# Editing a nanobody against a Halogeometricum DUF7344 protein

The target is a DUF7344 domain-containing protein from an unclassified Halogeometricum, possibly just one domain of it.

Target sequence: MTDSRPEQTSAPPSESGSALDSPPQDACYDVLADRRRRYAVESLGECQTPMAVADLADEVAAREHAAPLADVSDEERERVLISLHHLHLPKLADWEVVEYARERGNVSLTPEGERVRAFLDDVTDVLL

Starting nanobody, numbered sequentially along the chain: EVQLVESGGGLVQAGGSLRLSCVASGIDISNGMLAWYRQPPGNERDWVATIYHSTSLYADSVKGRFTVSRDNAKNTLYLQMNSLEPEDTATYYCWDDYNEIWGQGTLVTVSS

Predicted complex (target, then binder):
Amino acid sequence: MTDSRPEQTSAPPSESGSALDSPPQDACYDVLADRRRRYAVESLGECQTPMAVADLADEVAAREHAAPLADVSDEERERVLISLHHLHLPKLADWEVVEYARERGNVSLTPEGERVRAFLDDVTDVLL
Amino acid sequence: EVQLVESGGGLVQAGGSLRLSCVASGIDISNGMLAWYRQPPGNERDWVATIYHSTSLYADSVKGRFTVSRDNAKNTLYLQMNSLEPEDTATYYCWDDYNEIWGQGTLVTVSS
Repeated sequence: MTDSRPEQTSAPPSESGSALDSPPQDACYDVLADRRRRYAVESLGECQTPMAVADLADEVAAREHAAPLADVSDEERERVLISLHHLHLPKLADWEVVEYARERGNVSLTPEGERVRAFLDDVTDVLL
Repeated sequence: EVQLVESGGGLVQAGGSLRLSCVASGIDISNGMLAWYRQPPGNERDWVATIYHSTSLYADSVKGRFTVSRDNAKNTLYLQMNSLEPEDTATYYCWDDYNEIWGQGTLVTVSS
């Protein structure tokens, strides 16, 4: 008499994605949630690594002000450096997005960090 | 030989104030990057505040209530804590970034 319940049309066309082709959702969300962390990940992907944390701070400060570094005050550059060193780089390292050599003051993207950066590039390209 | 010694912790009621001190010996703290961290009972160490040159920065949870400062003549780092809340209960540690050393810690208990 009756068939079972009606078919729910929900599935998007599947792509044969791999199980590990995207970064962990929590890491992407946590990086996206803070503008300074986003800029840090972007800068590490665009520059030769390992990168000195002081140089990273300068790149991030310039991005935040949308201006050449010469137009950014020393105080703001120091605020960025302090926050990277004590807050953002430790979090990024805990999320395995960066390797942070605290003793040397150097930082580089991990392979997972490169995947997160690629995701962020896609998101920012969609801008609207 | 290099040592950081915190003091000034104790029991205080919510809304109260405390001033923590961190006396350094064997190093000159004049222009270093120096920080306060805190470890709530059963939790990991959290960053609280940093001073570097004349620039200070604070964790959001303490901003506007805590002030970090440095007295170079006394080789001492301070943390002025105002409007204390029970959530501020923790062992507070001084950290010197150059030498990568911690102090012994001083316990702050804020009662409701």

All structures and outcomes here are computed predictions, not laboratory measurements.

## Across the three CDR loops

The first candidate carries T55Y in the binder's CDR2, and its complex is likely looser than that of the baseline, the best design so far and for now the starting nanobody. A small hydroxyl side chain becomes a bulky aromatic one. Neither design has a reliably placed binding mode, so contacts cannot explain the loss.

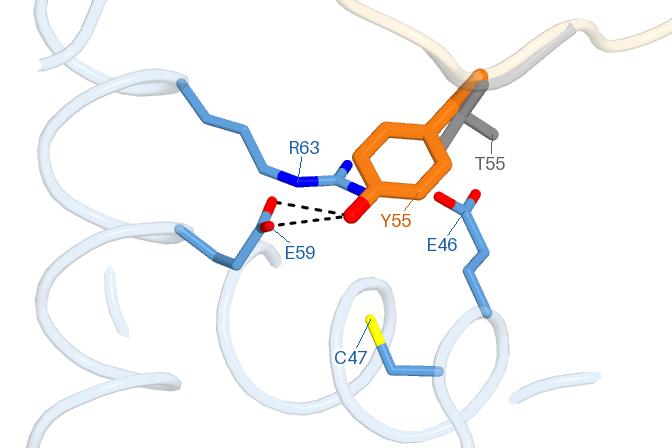
T55Y near target E46, C47, E59 and R63, with the old binder overlaid on the new pose (old side chain gray, new orange, target residues blue). Only one of the repeated predictions is pictured each time, with dashes for its possible hydrogen bonds; the text counts only contacts that most of the models share.

Next come M33D in CDR1 and D97T in CDR3, which together appear in the model to impair binding. One edit replaces a flexible hydrophobic side chain with an acid, while the other removes a negative charge. The pose stays uncertain, and their effects cannot be separated.

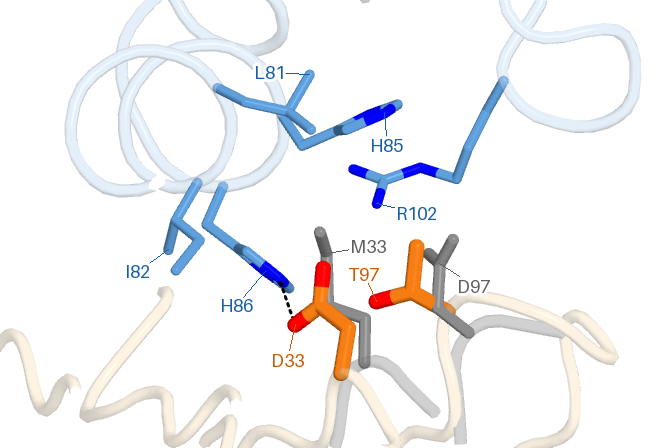
M33D and D97T with target L81, I82, H85, H86 and R102.

Assuming the binder acquires Y52V in CDR2, the complex is predicted to be less stable. Valine is hydrophobic but lacks tyrosine's broad ring and hydroxyl. There is no dependable pose to show which matters.

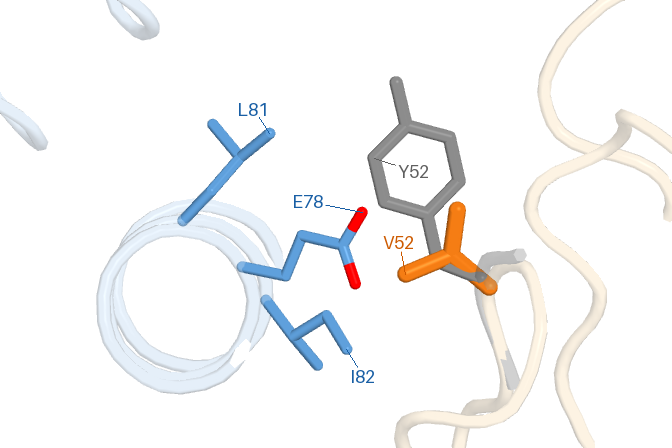
Y52V with target E78, L81 and I82.

With Y52D instead, the binder is expected to underperform the baseline. Aspartate is short, charged and costly to bury, though the model again cannot settle where the binder sits.

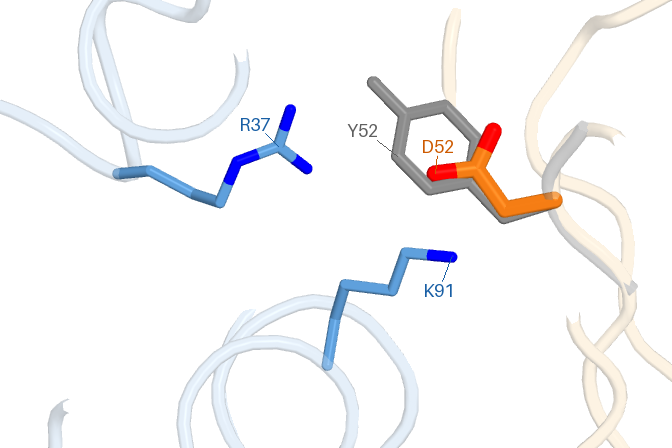
Y52D near target R37 and K91, with the old binder overlaid on the new pose.

Once Y52R and D97S are introduced, the predicted interaction weakens. CDR2 gains a positive charge and CDR3 loses a negative one, but docking remains ambiguous and neither edit can be singled out.

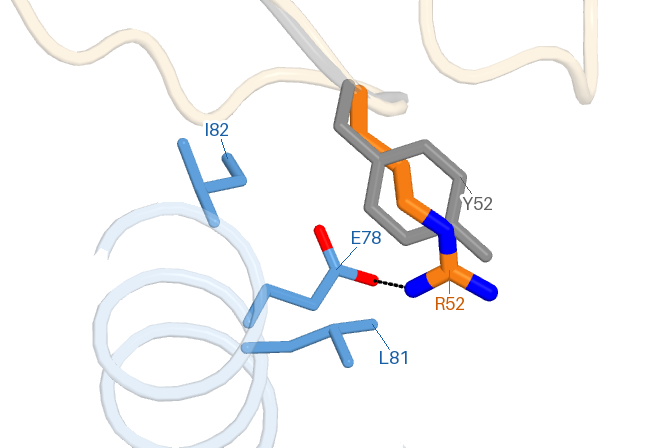
Y52R with target E78, L81 and I82.

Set against the baseline, D97Y alone is predicted to bind less well. It puts a large neutral ring in place of the CDR3 acid, with no trustworthy contacts to explain the result.

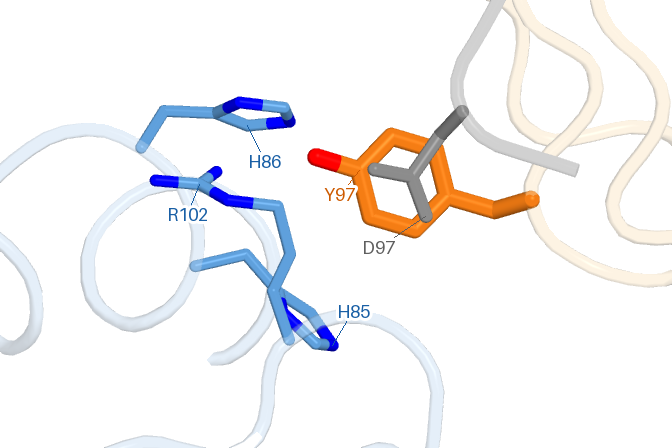
D97Y with target H85, H86 and R102.

The complex with Y52R alone is likely looser than the baseline's, and its pose is also unresolved. Valine, aspartate and arginine have now each fallen short of tyrosine, suggesting that the position prefers an aromatic ring. The starting nanobody remains the baseline.

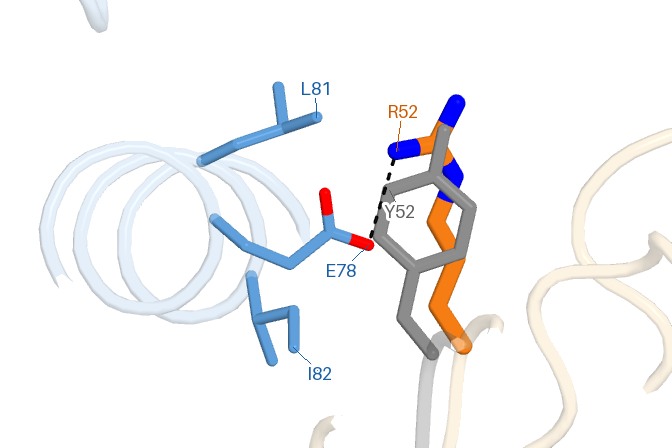
Y52R alone with target E78, L81 and I82.

## CDR2 and CDR3 around target E78 and R102

The next candidate pairs H53R in CDR2 with Y98W in CDR3, and in the model it appears to enhance binding. A well-defined pose emerges, in which binder R53 lies against target E78 and forms a salt bridge with it. Arginine is longer than histidine and dependably positive, a good match for glutamate. Binder W98 makes no consistent contact, so R53 is the more obvious contributor, but the pair cannot prove that. Both edits enter the baseline.

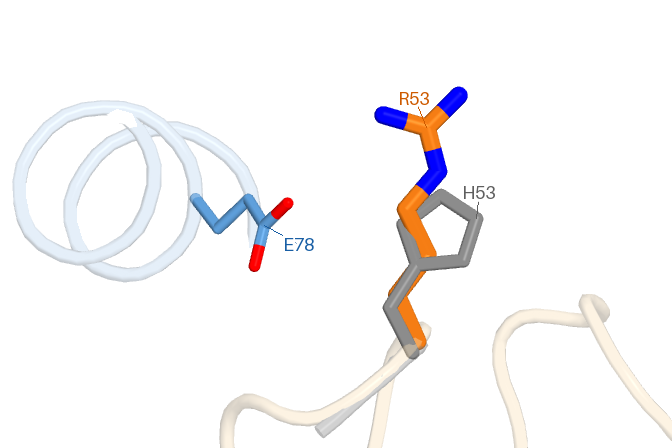
H53R with target E78.

Assuming the binder also acquires E100G in CDR3, the complex is expected to be more stable. Binder E100 rested against target R102 and E103 and hydrogen-bonded to the E103 backbone, whereas glycine makes no lasting contact. Lost contacts do not explain a gain; perhaps removing an acid beside E103 relieves repulsion, or glycine lets the loop relax. E100G is carried forward.

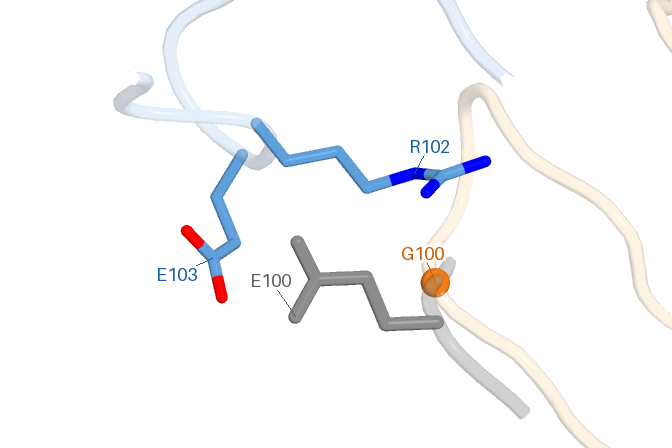
E100G with target R102 and E103.

## Along the target helix from E75 to H86

With T50Y and R53N in CDR2, the binder is predicted to underperform the baseline by a wide margin. Binder T50 nestled against target I82 and H86 and hydrogen-bonded to H86, while R53 paired with E78. The candidate loses its defined pose. Tyrosine may be too large for the threonine's space, and neutral asparagine cannot form a salt bridge, but their shares of the loss are unknown.

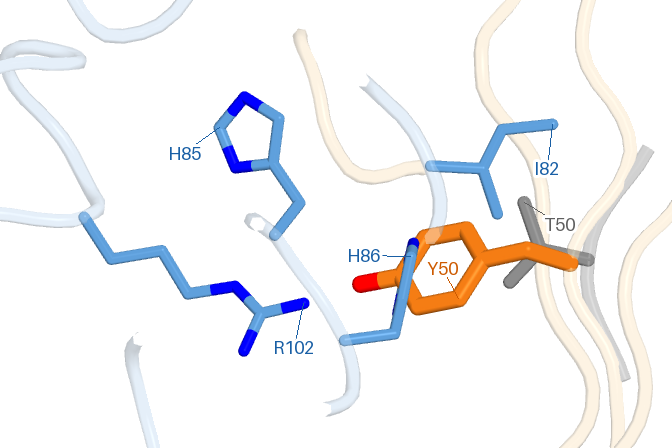
T50Y with target I82, H85, H86 and R102, with the candidate overlaid on the baseline's pose.

Once R53G is introduced alone, the modeled interaction weakens. Glycine only grazes target E78, giving up the salt bridge and most of the packing. A new hydrogen bond from binder D97 to target H85 does not compensate. This isolates position 53 and supports keeping a long, positive side chain there.

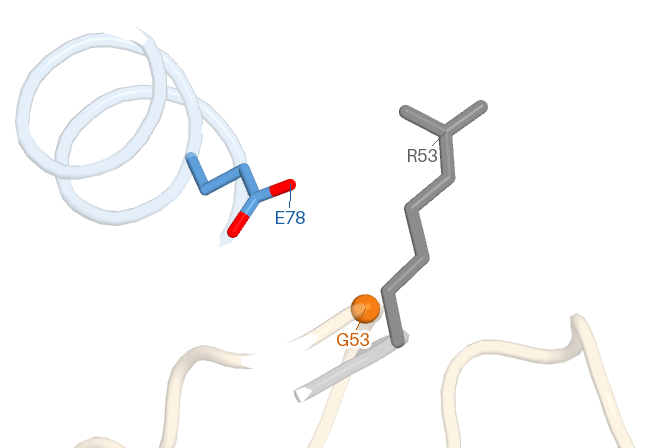
R53G with target E78, with the old binder overlaid on the new pose.

Set against the baseline, A35Q in CDR1 with T50D in CDR2 is predicted to bind far less well. Binder A35 just brushed target H86, and T50 fitted against I82 and H86; now the pose becomes uncertain. Glutamine may crowd the site, and aspartate would bring a charge beside hydrophobic I82. Both replacements of T50 accompany large losses, although neither is tested alone.

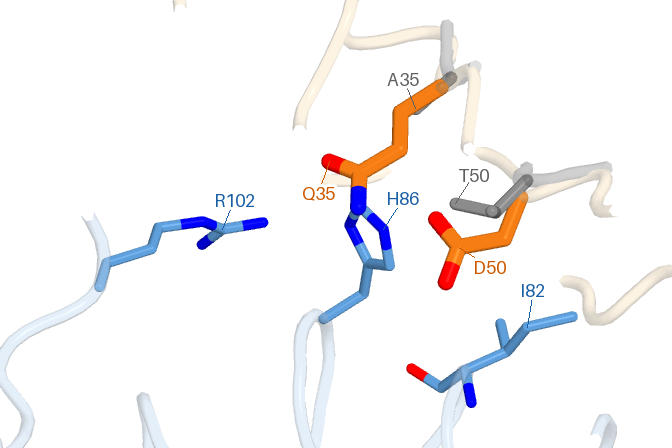
T50D and A35Q with target I82, H86 and R102, with the candidate overlaid on the baseline's pose.

The complex formed with T55R and D97Y is likely much looser than the baseline's. Binder T55 lay against target E75, E78, R79 and I82, hydrogen-bonding to E78, and binder D97 formed a salt bridge with target R102. No reliable pose survives. Despite the nearby acids, arginine may be too bulky at 55, as tyrosine may have been earlier. D97Y was also unfavorable alone, so either edit could contribute.

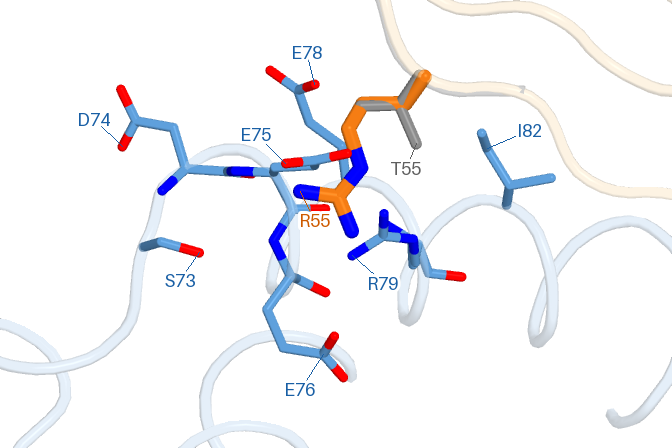
T55R with target S73, D74, E75, E76, E78, R79 and I82, with the candidate overlaid on the baseline's pose.

Modeled next are Y52E and S54I in CDR2, which appear to impair binding severely. Binder Y52 covered target E78, L81 and I82; glutamate loses L81 and places an acid against E78. Binder S54 hardly reached E78, whereas isoleucine meets D74 and E78 and adds a backbone hydrogen bond to E78. Binder T55 gains a backbone hydrogen bond there too, and W95 reaches target R102, but R53 loses its packing against E78.

Charge repulsion and the missing ring plausibly outweigh the additions, in keeping with the other edits at 52, though S54I may share responsibility. The baseline is unchanged.

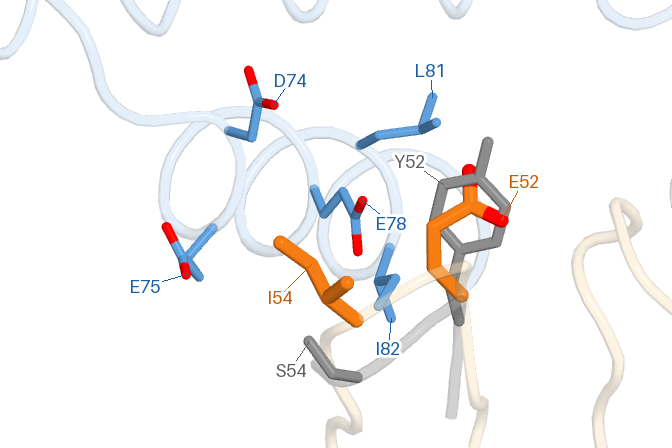
Y52E and S54I with target D74, E75, E78, L81 and I82.

## CDR3 beside target H85 and H86

Assuming the binder acquires D97T alone, the complex is predicted to be far more stable. The salt bridge to target R102 disappears, and threonine instead sits against H85 and hydrogen-bonds to H86. Binder W95 now leans on R102, and W98 on H85. A compact, neutral side chain with both a methyl and a hydroxyl seems to let CDR3 settle against the histidines, where tyrosine may be too large.

D97T joins the baseline. Its earlier appearance in a weaker candidate came with M33D and before the pose was defined, so a losing pair need not condemn both edits. The same caution applies to D97S.

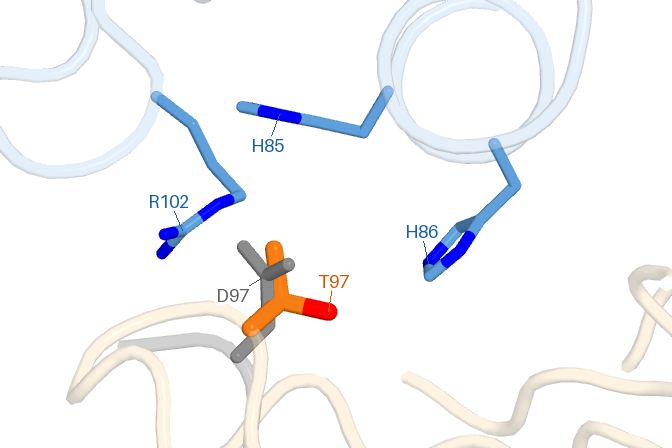
D97T with target H85, H86 and R102.

With W98L included, the binder is expected to track the baseline closely. Tryptophan's packing against target H85 gives way to glancing leucine contacts with H85, R102 and E103. The large ring therefore seems dispensable, but the edit offers no clear gain and W98 stays.

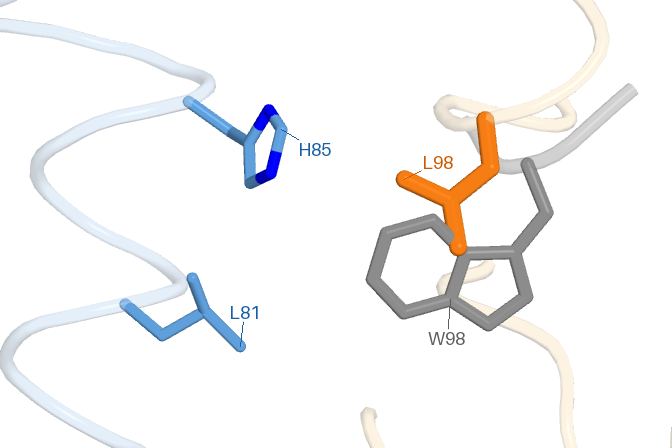
W98L with target L81 and H85.

## The interface as a whole

The best design carries H53R, D97T, Y98W and E100G. It has a confidently modeled interface and is predicted to bind far better than the starting nanobody.

Final sequence: EVQLVESGGGLVQAGGSLRLSCVASGIDISNGMLAWYRQPPGNERDWVATIYRSTSLYADSVKGRFTVSRDNAKNTLYLQMNSLEPEDTATYYCWDTWNGIWGQGTLVTVSS

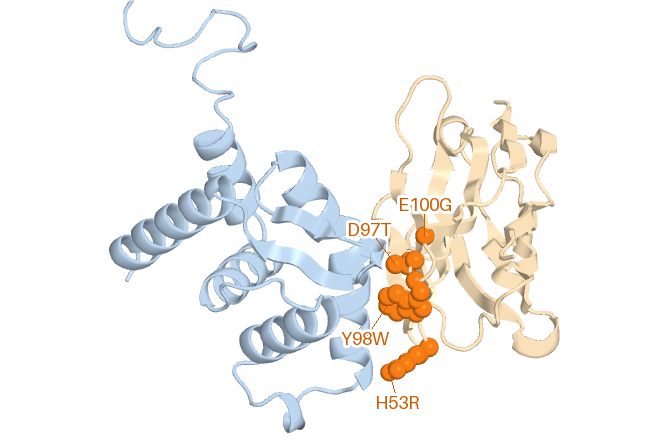
The whole final complex, with the target pale blue, the binder pale orange and side chains that differ from the start as orange spheres.

The predictions favor a binder that covers the target's helical face from E78 to L87. Target E78 suits a long positive side chain at binder 53 and a small hydrogen-bonding one at 55. Hydrophobic L81 and I82 suit the ring of binder Y52, supported by M33, with L57 covering I82 and S83.

Around target H85 and H86, the models favor compact threonines at binder 50 and 97. Both hydrogen-bond to H86, as does framework Y37, while framework W47 lies against H86 and L87 and CDR3 W95 against R102. Those aromatics and L57 are never edited, so their importance is inferred from contacts alone. Position 98 accepts tryptophan or leucine, and 100 does better with glycine than glutamate.

The predictions argue against replacing the ring at 52, stripping the side chain from 53, or adding bulk at 55 or 97. Less certainly, since these edits come only in pairs, they discourage acids at 33 and 50 and larger residues at 35 and 50. At 97, they favor a close, neutral fit against the target's histidines over a salt bridge to R102.